# Designing an antibody Fv against a viral KTSC domain-containing protein

Target sequence: MNKQEILNEFRKKQYFAFSFQKADGSVRYALGTNDNEYISKYWNPSKEGGYEEPEDVVRYFDVDANAWRSFRVDRFISMEPY

Starting Fv, numbered sequentially along each chain: VH: QVQLTESGPGLVAPSQSLSITCTVSGFSLTFYDDHWVRQPPGKGLEWLVVIHSNGQTNYNSALKSRLSISKDNSKSQVFLKMNSLQTDDTAMYYCARDIFLRYWGQGTTLTVSS VL: DIELTQSPATLSVTPGDSVSLSCRASQSVGKYLHWYQQKSHESPRLLIKYRSVLESGIPSRFSGSGSGTDFTLSINSVETEDFGMYFCQQYKTLPGTFGGGTKLEIK

Modelled complex:
């Protein structure tokens, strides 16, 4: 699955669950969100300017961390269905 | 509709091996985790094993030496093997899919008896 | 492994009563706690995911709440079809573990 396919699936839901493999080989279960009202409570995009995301990484807003997190595209495992 | 169907031997003698198959219809296996869960008669649910979409597996540590899971994506099948069966392995065996175990089969009963 | 302790083991109620079922985790599982219903001779059915998100098709009389270690499944005005077993499950870390269950039975 390539980066754009993952991003397209994440955009189908306001809240989305998925899993990926961490560098140590363990599996991380994560809950992400696209809810701008939620994200704005913890992050101010005007301070960061024009962030450009690396092609081999997906960035998502993590509901447990209340912060942006990322994972490598080649370490994506699974997600809940649309 | 997603449908999971378990099939297995039903009755097996102690010390023998179990092989059961979960056949899935209505989905590709590309982005889903597949699990096996068992339930002894009148008791709770015991998680056994998962096979992830990338082929990685994780096992219940108490049963790890006796279990193996595999899948054949071309046939939409997930396989469980359990060795060295004893009478306390008697249970309903379910396959389930998704991170939340949203989809369950109807289960297949295994009885381990002489 | 994370242990889940469900209480009470059995809860006897009359239809129309409101009830709460408890699940306690041995360590924090955040929001990664799910609830299942299992009626007699049936497979488990997902009721609630992410601690409080109702699964599609589940009646609104079911709700979930809690913290990272203490979780509650609530049923407002129990109906006759609600009697059966209820299990919590965590998947914050593998192995994904189930609680021992609570039997909801008619008084």
């Amino acid at each position: 699955m390539n980066k754009q396919e993952i991003l397209n699936e994440f955009r189908k839901k306001q809240y989305f669950a998925f899993s990926f493999q961490k560098a140590d080989g363990s599996v991380r279960y994560a809950l992400g969100t696209n809810d701008n009202e939620y994200i704005s409570k913890y992050w101010n995009p005007s301070k960061e300017g024009g962030y450009e995301e690396p092609e081999d990484v997906v960035r998502y807003f993590d509901v447990d961390a209340n912060a942006w997190r990322s994972f490598r595209v080649d370490r994506f495992i699974s997600m809940e269905p649309y | 509709q997603v449908q999971l169907t378990e099939s297995g031997p039903g009755l097996v003698a102690p010390s023998q091996s179990l092989s059961i198959t979960c056949t899935v219809s209505g989905f590709s296996l590309t982005f889903y985790d597949d699990h096996w869960v068992r339930q002894p008669p009148g008791k709770g649910l015991e998680w056994l094993v998962v096979i992830h979409s990338n082929g990685q597996t994780n096992y219940n540590s108490a049963l790890k030496s006796r279990l193996s899971i595999s899948k054949d994506n071309s046939k939409s099948q997930v396989f469980l093997k359990m060795n060295s069966l004893q009478t306390d392995d008697t249970a309903m065996y379910y396959c389930a899919r998704d991170i939340f175990l949203r989809y369950w089969g109807q289960g297949t009963t295994l009885t381990v008896s002489s | 492994d994370i242990e889940l302790t469900q209480s009470p083991a059995t809860l006897s109620v009359t239809p129309g009563d409101s009830v709460s079922l408890s699940c306690r985790a041995s360590q924090s599982v955040g929001k990664y706690l799910h609830w299942y219903q299992q009626k007699s001779h049936e497979s488990p059915r997902l009721l609630i995911k992410y601690r409080s998100v109702l699964e599609s098709g589940i009646p609104s009389r079911f709700s979930g709440s809690g913290s990272g270690t203490d979780f509650t499944l609530s049923i407002n005005s129990v109906e006759t079809e609600d009697f059966g077993m209820y299990f919590c499950q965590q998947y914050k870390t593998l192995p994904g573990t189930f609680g021992g269950g609570t039997k909801l039975e008619i008084k």

All structures and effects on binding described here come from computational prediction, not from laboratory measurement.

## Design 1

What happens when the starting Fv receives heavy-chain F100W and R102Q in CDR-H3, plus light-chain Y91N in CDR-L3?

The design ranks worse, so the start remains the reference. The changes enlarge one aromatic side chain, remove a positive charge and replace a ring with a small amide. Neither Fv can be placed reliably on the target, so contacts cannot explain the result.

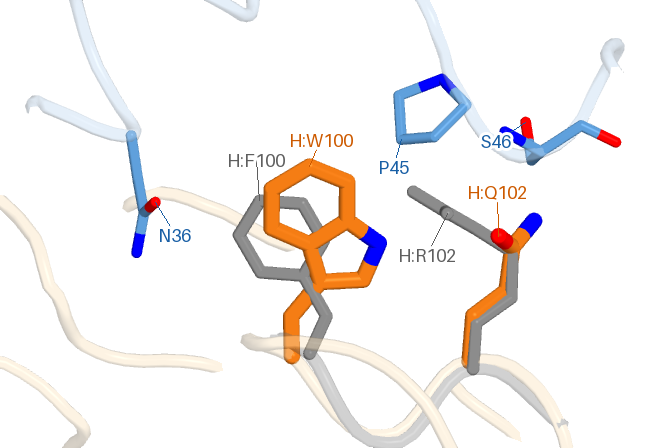
Heavy-chain F100W and R102Q near target Asn36, Pro45 and Ser46, with the old binder laid onto the new pose, old side chains gray, new ones orange and target residues blue. Each close-up shows one of several predicted models, with close polar atoms joined by dashes; the text follows the consensus of the predictions, so the two can differ.

## Design 2

How does the Fv fare with heavy-chain Y103L in CDR-H3, light-chain Y50A in CDR-L2 and light-chain Y91R?

It underperforms in silico and is set aside. Losing these tyrosines removes aromatic surface from the loops, but the binding position is still uncertain and no particular contact can be blamed.

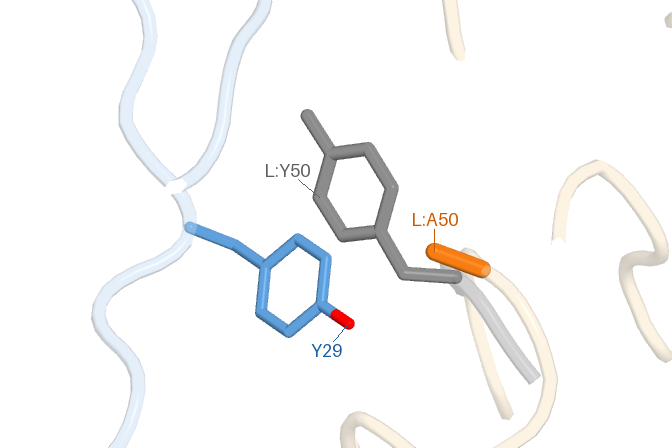
Light-chain Y50A near target Tyr29, with the old binder laid onto the new pose.

## Design 3

What is the effect of heavy-chain S53V, in CDR-H2, on its own?

Predicted affinity decreases, and the reference stays. Valine replaces a small hydroxyl-bearing side chain with a branched, nonpolar one. Without a trustworthy placement, the structural reason is unknown.

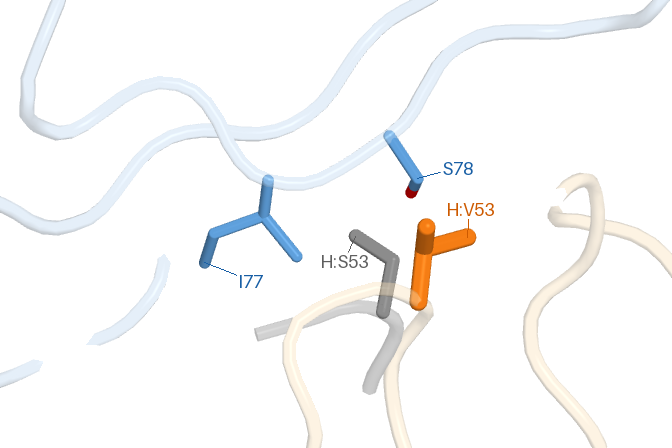
Heavy-chain S53V with target Ile77 and Ser78.

## Design 4

What follows from heavy-chain I99M, in CDR-H3?

The design ranks far higher and becomes the reference. The Fv now has a well-defined place on the target, with heavy-chain Met99 lying against the strand residues Ala17, Phe18, Ser19, Tyr29, Ser78 and Glu80.

Both side chains are hydrophobic and similar in size, so shape is the likelier explanation. Isoleucine branches at its beta carbon, right beside the backbone, while methionine is unbranched and flexible. Removing that branch may let the loop settle against the target's strands.

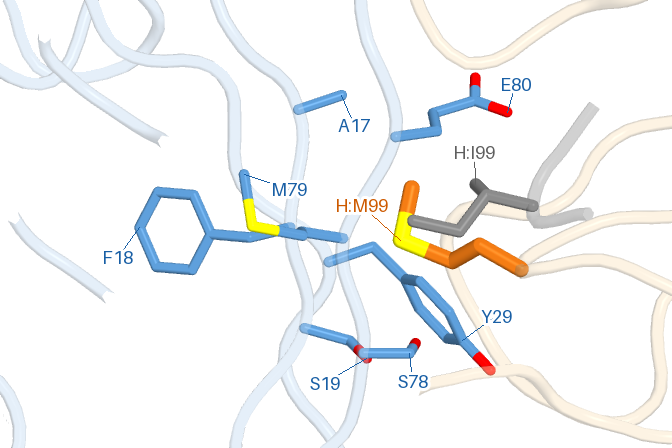
Heavy-chain I99M with target Ala17, Phe18, Ser19, Tyr29, Ser78 and Glu80.

## Design 5

How do heavy-chain Q56L in CDR-H2, light-chain Y32F in CDR-L1 and light-chain L94E in CDR-L3 perform together?

They come out ahead in the prediction, and all are carried forward. Light-chain Leu94 only grazed target Tyr29, whereas Glu94 hydrogen-bonds to it and rests against both it and target Val27. A carboxylate is a natural partner for a tyrosine hydroxyl.

Light-chain Phe32 keeps the ring contacts with target Tyr29, Ala30, Leu31 and Asp64 while giving up the tyrosine's hydrogen bonds. Heavy-chain Leu56 trades a hydrogen bond to target Gln21 for slight contact. Nearby, the backbone of light-chain Lys31 gains a bond to target Asp64. Glu94 is a plausible contributor, but this design cannot apportion the gain.

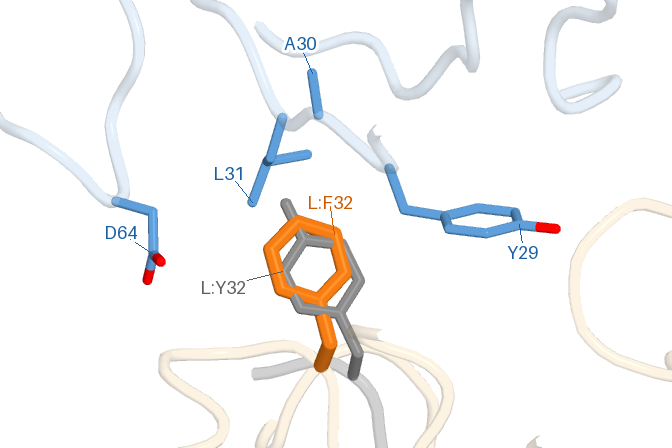
Light-chain Y32F with target Tyr29, Ala30, Leu31 and Asp64.

## Design 6

What does light-chain E94F do by itself?

Predicted affinity decreases sharply, so Glu94 stays. Phenylalanine still lies against target Val27 and Tyr29 but cannot hydrogen-bond to the tyrosine. Heavy-chain Asp33 picks up a bond to target Tyr29 and heavy-chain His52 gains contact with it, yet these do not compensate. The position appears to want a polar partner for Tyr29, though the ring's bulk may also matter.

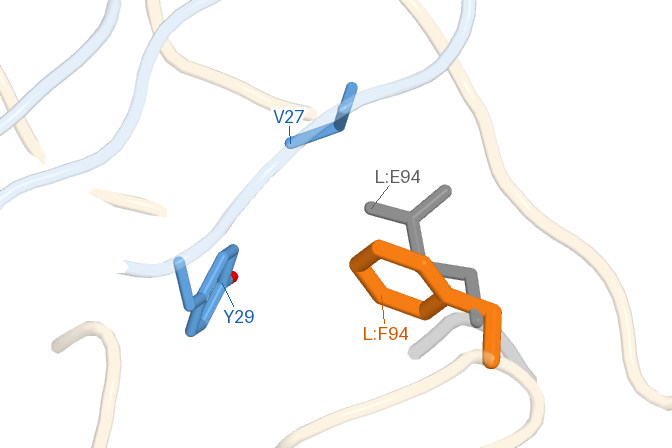
Light-chain E94F with target Val27 and Tyr29.

## Design 7

Where does the Fv stand after light-chain G30D and K31R in CDR-L1, along with light-chain Y91H?

It ranks far worse, and the reference is unchanged. Light-chain Arg31 forms a salt bridge with target Asp64, but Lys31's backbone bond to Asp64 and its bond to the target Val63 backbone are lost. Light-chain His91 contacts target Tyr29, as the tyrosine did.

Light-chain Asp30, like the glycine, only brushes target Asp64, but it brings a negative charge near another and restricts the backbone. Either effect could disturb the loop, although no single change is isolated.

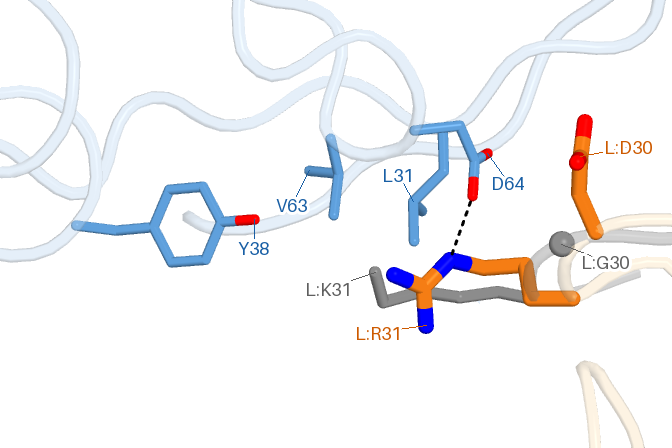
Light-chain K31R and G30D with target Leu31, Tyr38, Val63 and Asp64.

## Design 8

What comes of heavy-chain D33E in CDR-H1, heavy-chain D98S in CDR-H3 and light-chain Y91N?

This design outperforms the reference in silico and replaces it. Heavy-chain Asp98 sat at the edge of target Met79 and Glu80, an acid near an acid. Neutral Ser98 hydrogen-bonds to Glu80 instead, which plausibly relieves repulsion.

Heavy-chain Asp33 bonded to target Ser78; the longer Glu33 contacts and bonds to target Tyr29, although its charge lies close to Glu80. Light-chain Asn91 maintains contact with Tyr29, and heavy-chain Tyr32 gains contact with Glu80. The credit belongs to the combination. Y91N also appeared in design 1, a reminder that a group's result is no verdict on each member.

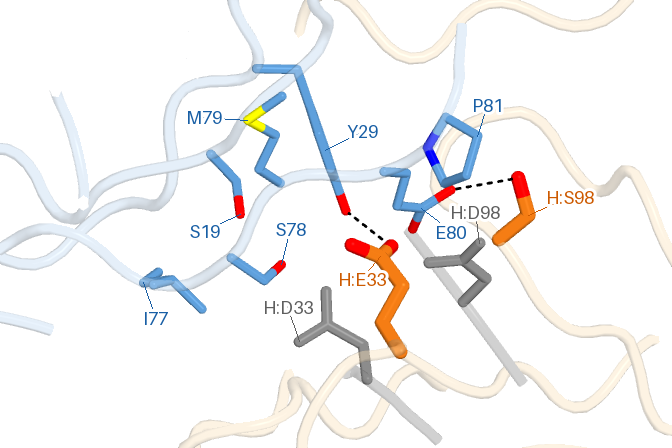
Heavy-chain D33E and D98S with target Tyr29, Ser78, Met79 and Glu80.

## Design 9

How does the model respond to heavy-chain M99W alone?

The design ranks lower, and Met99 is retained. Tryptophan keeps the backbone hydrogen bond that Met99 now makes to target Glu80, along with contacts to target Ala17, Tyr29 and Glu80. It loses target Phe18, and light-chain Phe32 loses target Ala30. The rigid indole is probably too bulky to fit without shifting its neighbours.

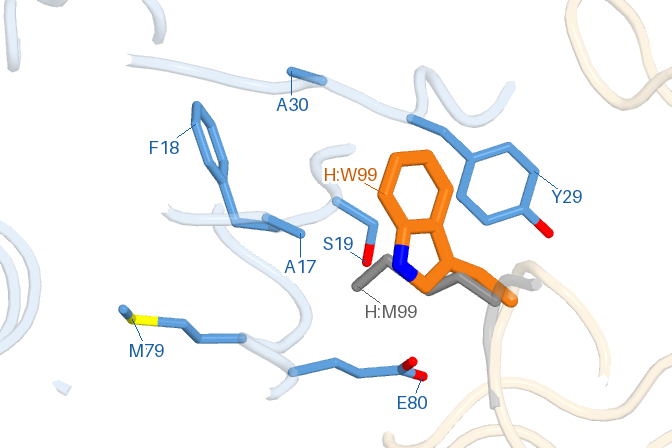
Heavy-chain M99W with target Ala17, Phe18, Tyr29, Ala30 and Glu80.

## Design 10

What is the net effect of heavy-chain L56F with light-chain F32H and Y50N?

Predicted affinity is about the same, and the changes are not kept. Light-chain His32 exchanges ring contacts with target Tyr29, Ala30 and Asp64 for a hydrogen bond to Asp64. Light-chain Asn50 loses target Leu31 but keeps contact with target Tyr82 and adds a bond to it. Heavy-chain Phe56 meets target Val27 in place of Gln21. The new polar bonds may simply offset the lost packing.

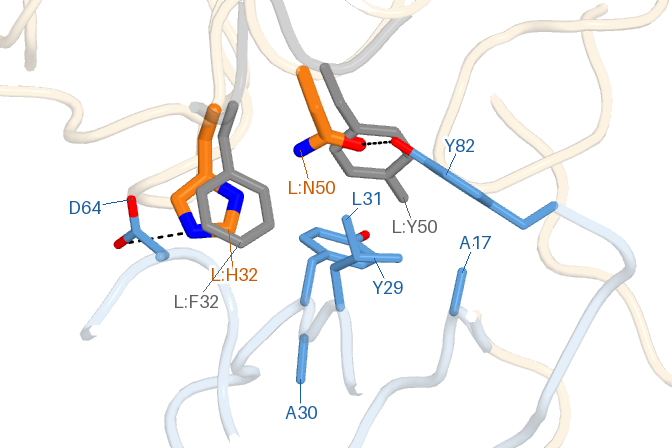
Light-chain F32H and Y50N with target Tyr29, Ala30, Leu31, Asp64 and Tyr82.

## Design 11

What happens with heavy-chain Y32N in CDR-H1, heavy-chain M99V and light-chain G30S?

The design comes out far behind in the prediction and is dropped. Heavy-chain Tyr32 lay against target Glu80 and Pro81, whereas Asn32 only skims Ser78 and Glu80. Heavy-chain Val99 loses target Ala17 and Phe18 as well as the backbone bond to Glu80. Light-chain Ser30 gains a bond to target Asp64, but the backbone of light-chain Lys31 loses its own.

Any of these could contribute. Valine is beta-branched like the original isoleucine, and, as in design 7, replacing light-chain Gly30 coincides with losing the neighbouring backbone bond.

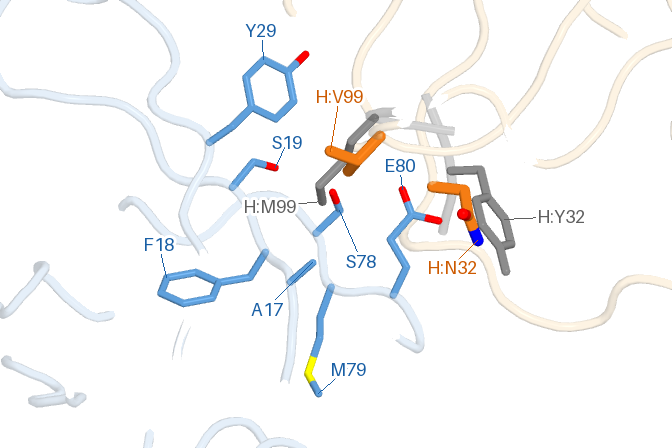
Heavy-chain M99V and Y32N with target Ala17, Phe18, Tyr29, Ser78 and Glu80.

## Design 12

How do heavy-chain F31S in CDR-H1, heavy-chain M99A and light-chain V53A in CDR-L2 compare with the reference?

They rank about level with it, so it stands. Heavy-chain residue 31 is marginal to target Ser78 and Met79 in either form, and light-chain Ala53 loosens the valine's contact with target Tyr82.

Heavy-chain Ala99 retains contact with target Tyr29 and, unlike valine, the backbone bond to Glu80, while heavy-chain Phe100 gains contact with Glu80. This suggests that methionine's wider contacts are dispensable and that letting the backbone approach the target matters more.

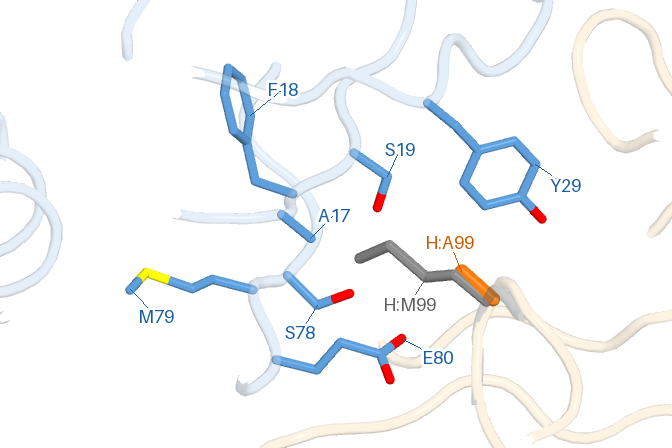
Heavy-chain M99A with target Ala17, Phe18, Tyr29 and Glu80.

## Design 13

What results from heavy-chain L56I with light-chain K31R and Y50F?

The prediction is essentially unchanged, and the reference remains. Light-chain Arg31 preserves the lysine's hydrogen bonds to target Tyr38, the Val63 backbone and Asp64, so arginine alone is unlikely to explain design 7.

Light-chain Phe50 keeps target Leu31 and Tyr82 and adds Ala17, suggesting that the hydroxyl is unnecessary. Heavy-chain Ile56 adds target Val27 to its contact with Gln21, while light-chain Glu94 loses packing against target Tyr29.

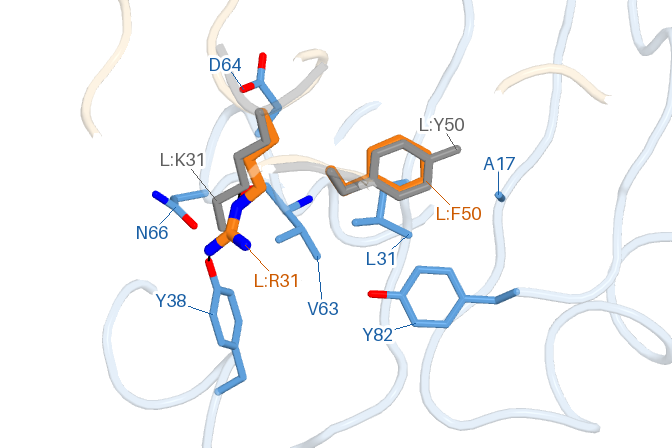
Light-chain K31R and Y50F with target Ala17, Leu31, Tyr38, Val63, Asp64 and Tyr82.

## Design 14

How does the Fv rank with heavy-chain S98K and light-chain K31T and V53M?

It ranks worse, and none of the changes is adopted. Heavy-chain Lys98 replaces serine's hydrogen bond to target Glu80 with a salt bridge, but heavy-chain Arg102 loses its bond to the target Tyr82 backbone. Light-chain Thr31 keeps only the backbone bond to target Asp64, losing Tyr38 and Val63. Light-chain Met53 leaves target Tyr82 for Tyr15, and light-chain Asn91 loses target Tyr29. These scattered losses apparently outweigh any benefit from the charge pair.

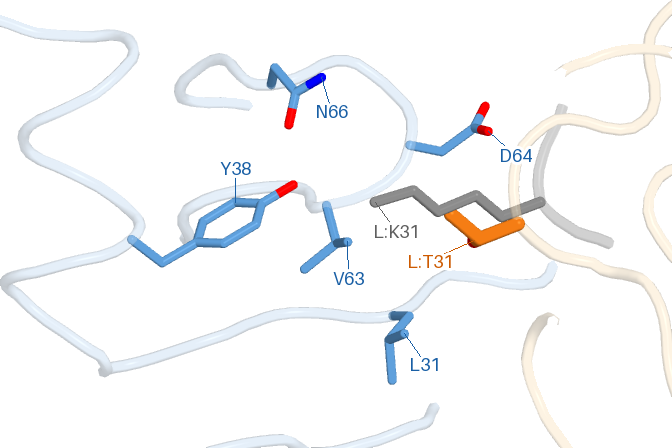
Light-chain K31T with target Leu31, Tyr38, Val63 and Asp64.

## Design 15

What is the outcome of heavy-chain S53A, light-chain K31I and light-chain G96L in CDR-L3?

Predicted affinity increases, making this the new reference. Light-chain Ile31 gives up the lysine's hydrogen bonds to target Tyr38 and Val63, but nestles against target Leu31, Val63 and Asp64 with the backbone bond to Asp64 intact. A hydrophobic side chain plausibly suits that leucine and valine, which the smaller threonine did not engage.

Heavy-chain Ala53 loses serine's bond to the target Ile77 backbone and stays in light contact. Light-chain Leu96 just reaches target Tyr29, where glycine had no steady contact, and light-chain Glu94 loses packing against it. The individual contributions remain unresolved.

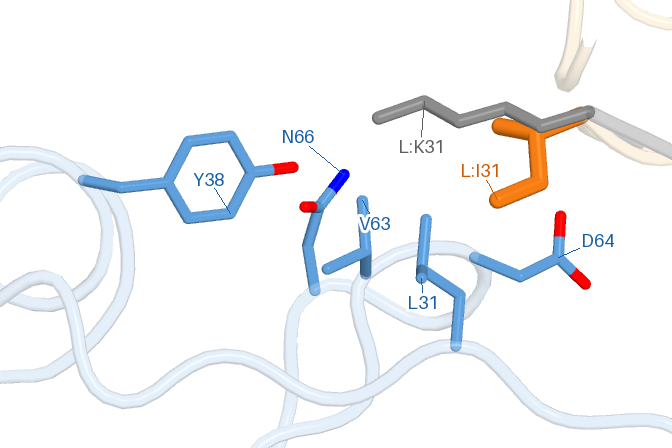
Light-chain K31I with target Leu31, Tyr38, Val63 and Asp64.

## Design 16

What do heavy-chain N54Y in CDR-H2, heavy-chain S98G and light-chain L96P do together?

They perform about the same in silico and are not carried forward. Heavy-chain Tyr54 contacts target Ile77 as asparagine did. Heavy-chain Gly98 loses the hydrogen bond to target Glu80, light-chain Pro96 loses the faint contact with target Tyr29, and light-chain Lys49 gains a bond to the target Tyr82 backbone. At heavy-chain position 98, being small and uncharged may count for more than serine's bond.

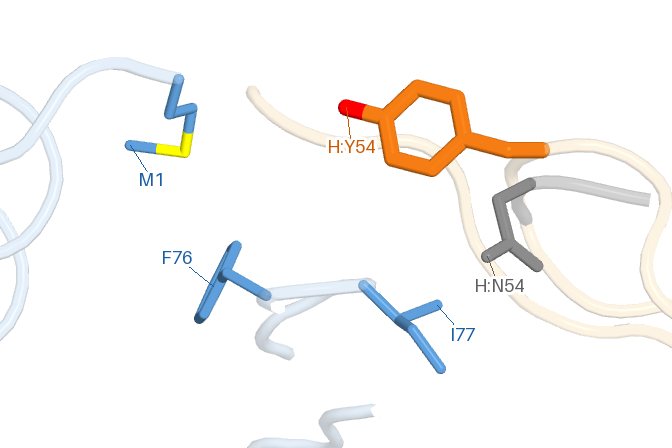
Heavy-chain N54Y with target Met1, Phe76 and Ile77.

## Design 17

Where do heavy-chain F31S and M99S, with light-chain V53G, leave the design?

It comes out about even in the prediction, so the reference holds. Heavy-chain Ser99 loses target Ala17 and Phe18 but keeps Tyr29 and the backbone bond to Glu80, adding a side-chain bond to Glu80. Heavy-chain Ser31 remains peripheral, and light-chain Gly53 scarcely reaches target Tyr82.

Elsewhere, heavy-chain Glu33 loses its bond to target Tyr29, light-chain Glu94 regains packing there, and light-chain Lys49 bonds to the Tyr82 backbone. As with alanine, a small unbranched residue seems acceptable at heavy-chain position 99.

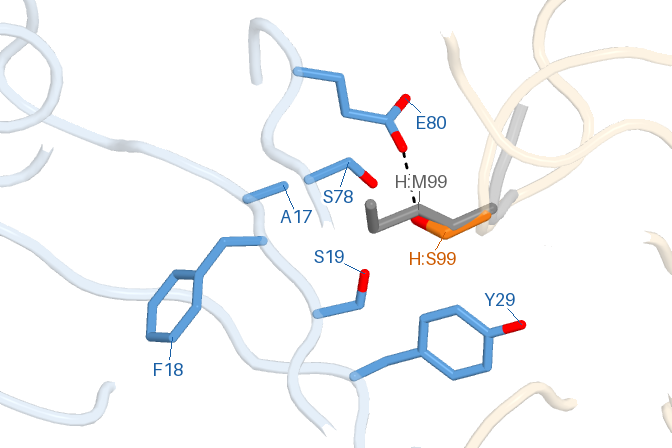
Heavy-chain M99S with target Ala17, Phe18, Tyr29 and Glu80.

## What the predictions favor

Design 15 is the best overall, ranking far above the start with a confidently predicted interface. It carries heavy-chain D33E, S53A, Q56L, D98S and I99M, and light-chain K31I, Y32F, Y91N, L94E and G96L.

Final sequence: VH: QVQLTESGPGLVAPSQSLSITCTVSGFSLTFYEDHWVRQPPGKGLEWLVVIHANGLTNYNSALKSRLSISKDNSKSQVFLKMNSLQTDDTAMYYCARSMFLRYWGQGTTLTVSS VL: DIELTQSPATLSVTPGDSVSLSCRASQSVGIFLHWYQQKSHESPRLLIKYRSVLESGIPSRFSGSGSGTDFTLSINSVETEDFGMYFCQQNKTEPLTFGGGTKLEIK

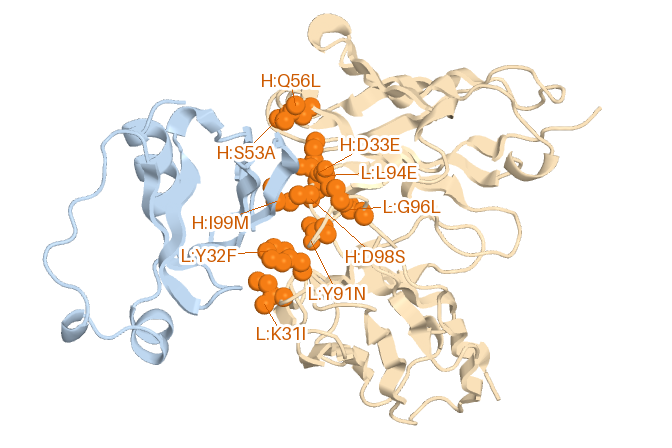
The final complex, with the target pale blue, the binder pale orange and side chains that differ from the start shown as orange spheres.

Target Tyr29 is the hub. The predictions favor surrounding it with heavy-chain His52 and Met99 and light-chain Phe32 and Asn91, while offering hydrogen bonds from heavy-chain Glu33 and light-chain Glu94. Glu94 has the clearest support, since phenylalanine there is predicted to weaken binding greatly.

At target Glu80, they favor a close approach by the CDR-H3 backbone. Heavy-chain position 99 does well with methionine and appears to tolerate alanine or serine, while position 98 suits a small neutral residue. Heavy-chain Tyr32 and Arg102, with light-chain Lys49, Tyr50 and Val53, cover the target's Glu80 to Tyr82 tail.

Around target Leu31, Val63 and Asp64, the favored arrangement is a hydrophobic light-chain residue 31 whose backbone bonds to Asp64, with glycine before it and light-chain Lys92 supplying a salt bridge.

The predictions argue against tryptophan or beta-branching at heavy-chain 99 and phenylalanine at light-chain 94. More tentatively, because these changes came in groups, they disfavor charge at heavy-chain 98, replacing heavy-chain Tyr32 or light-chain Gly30, and gaining a salt bridge at the cost of established backbone hydrogen bonds.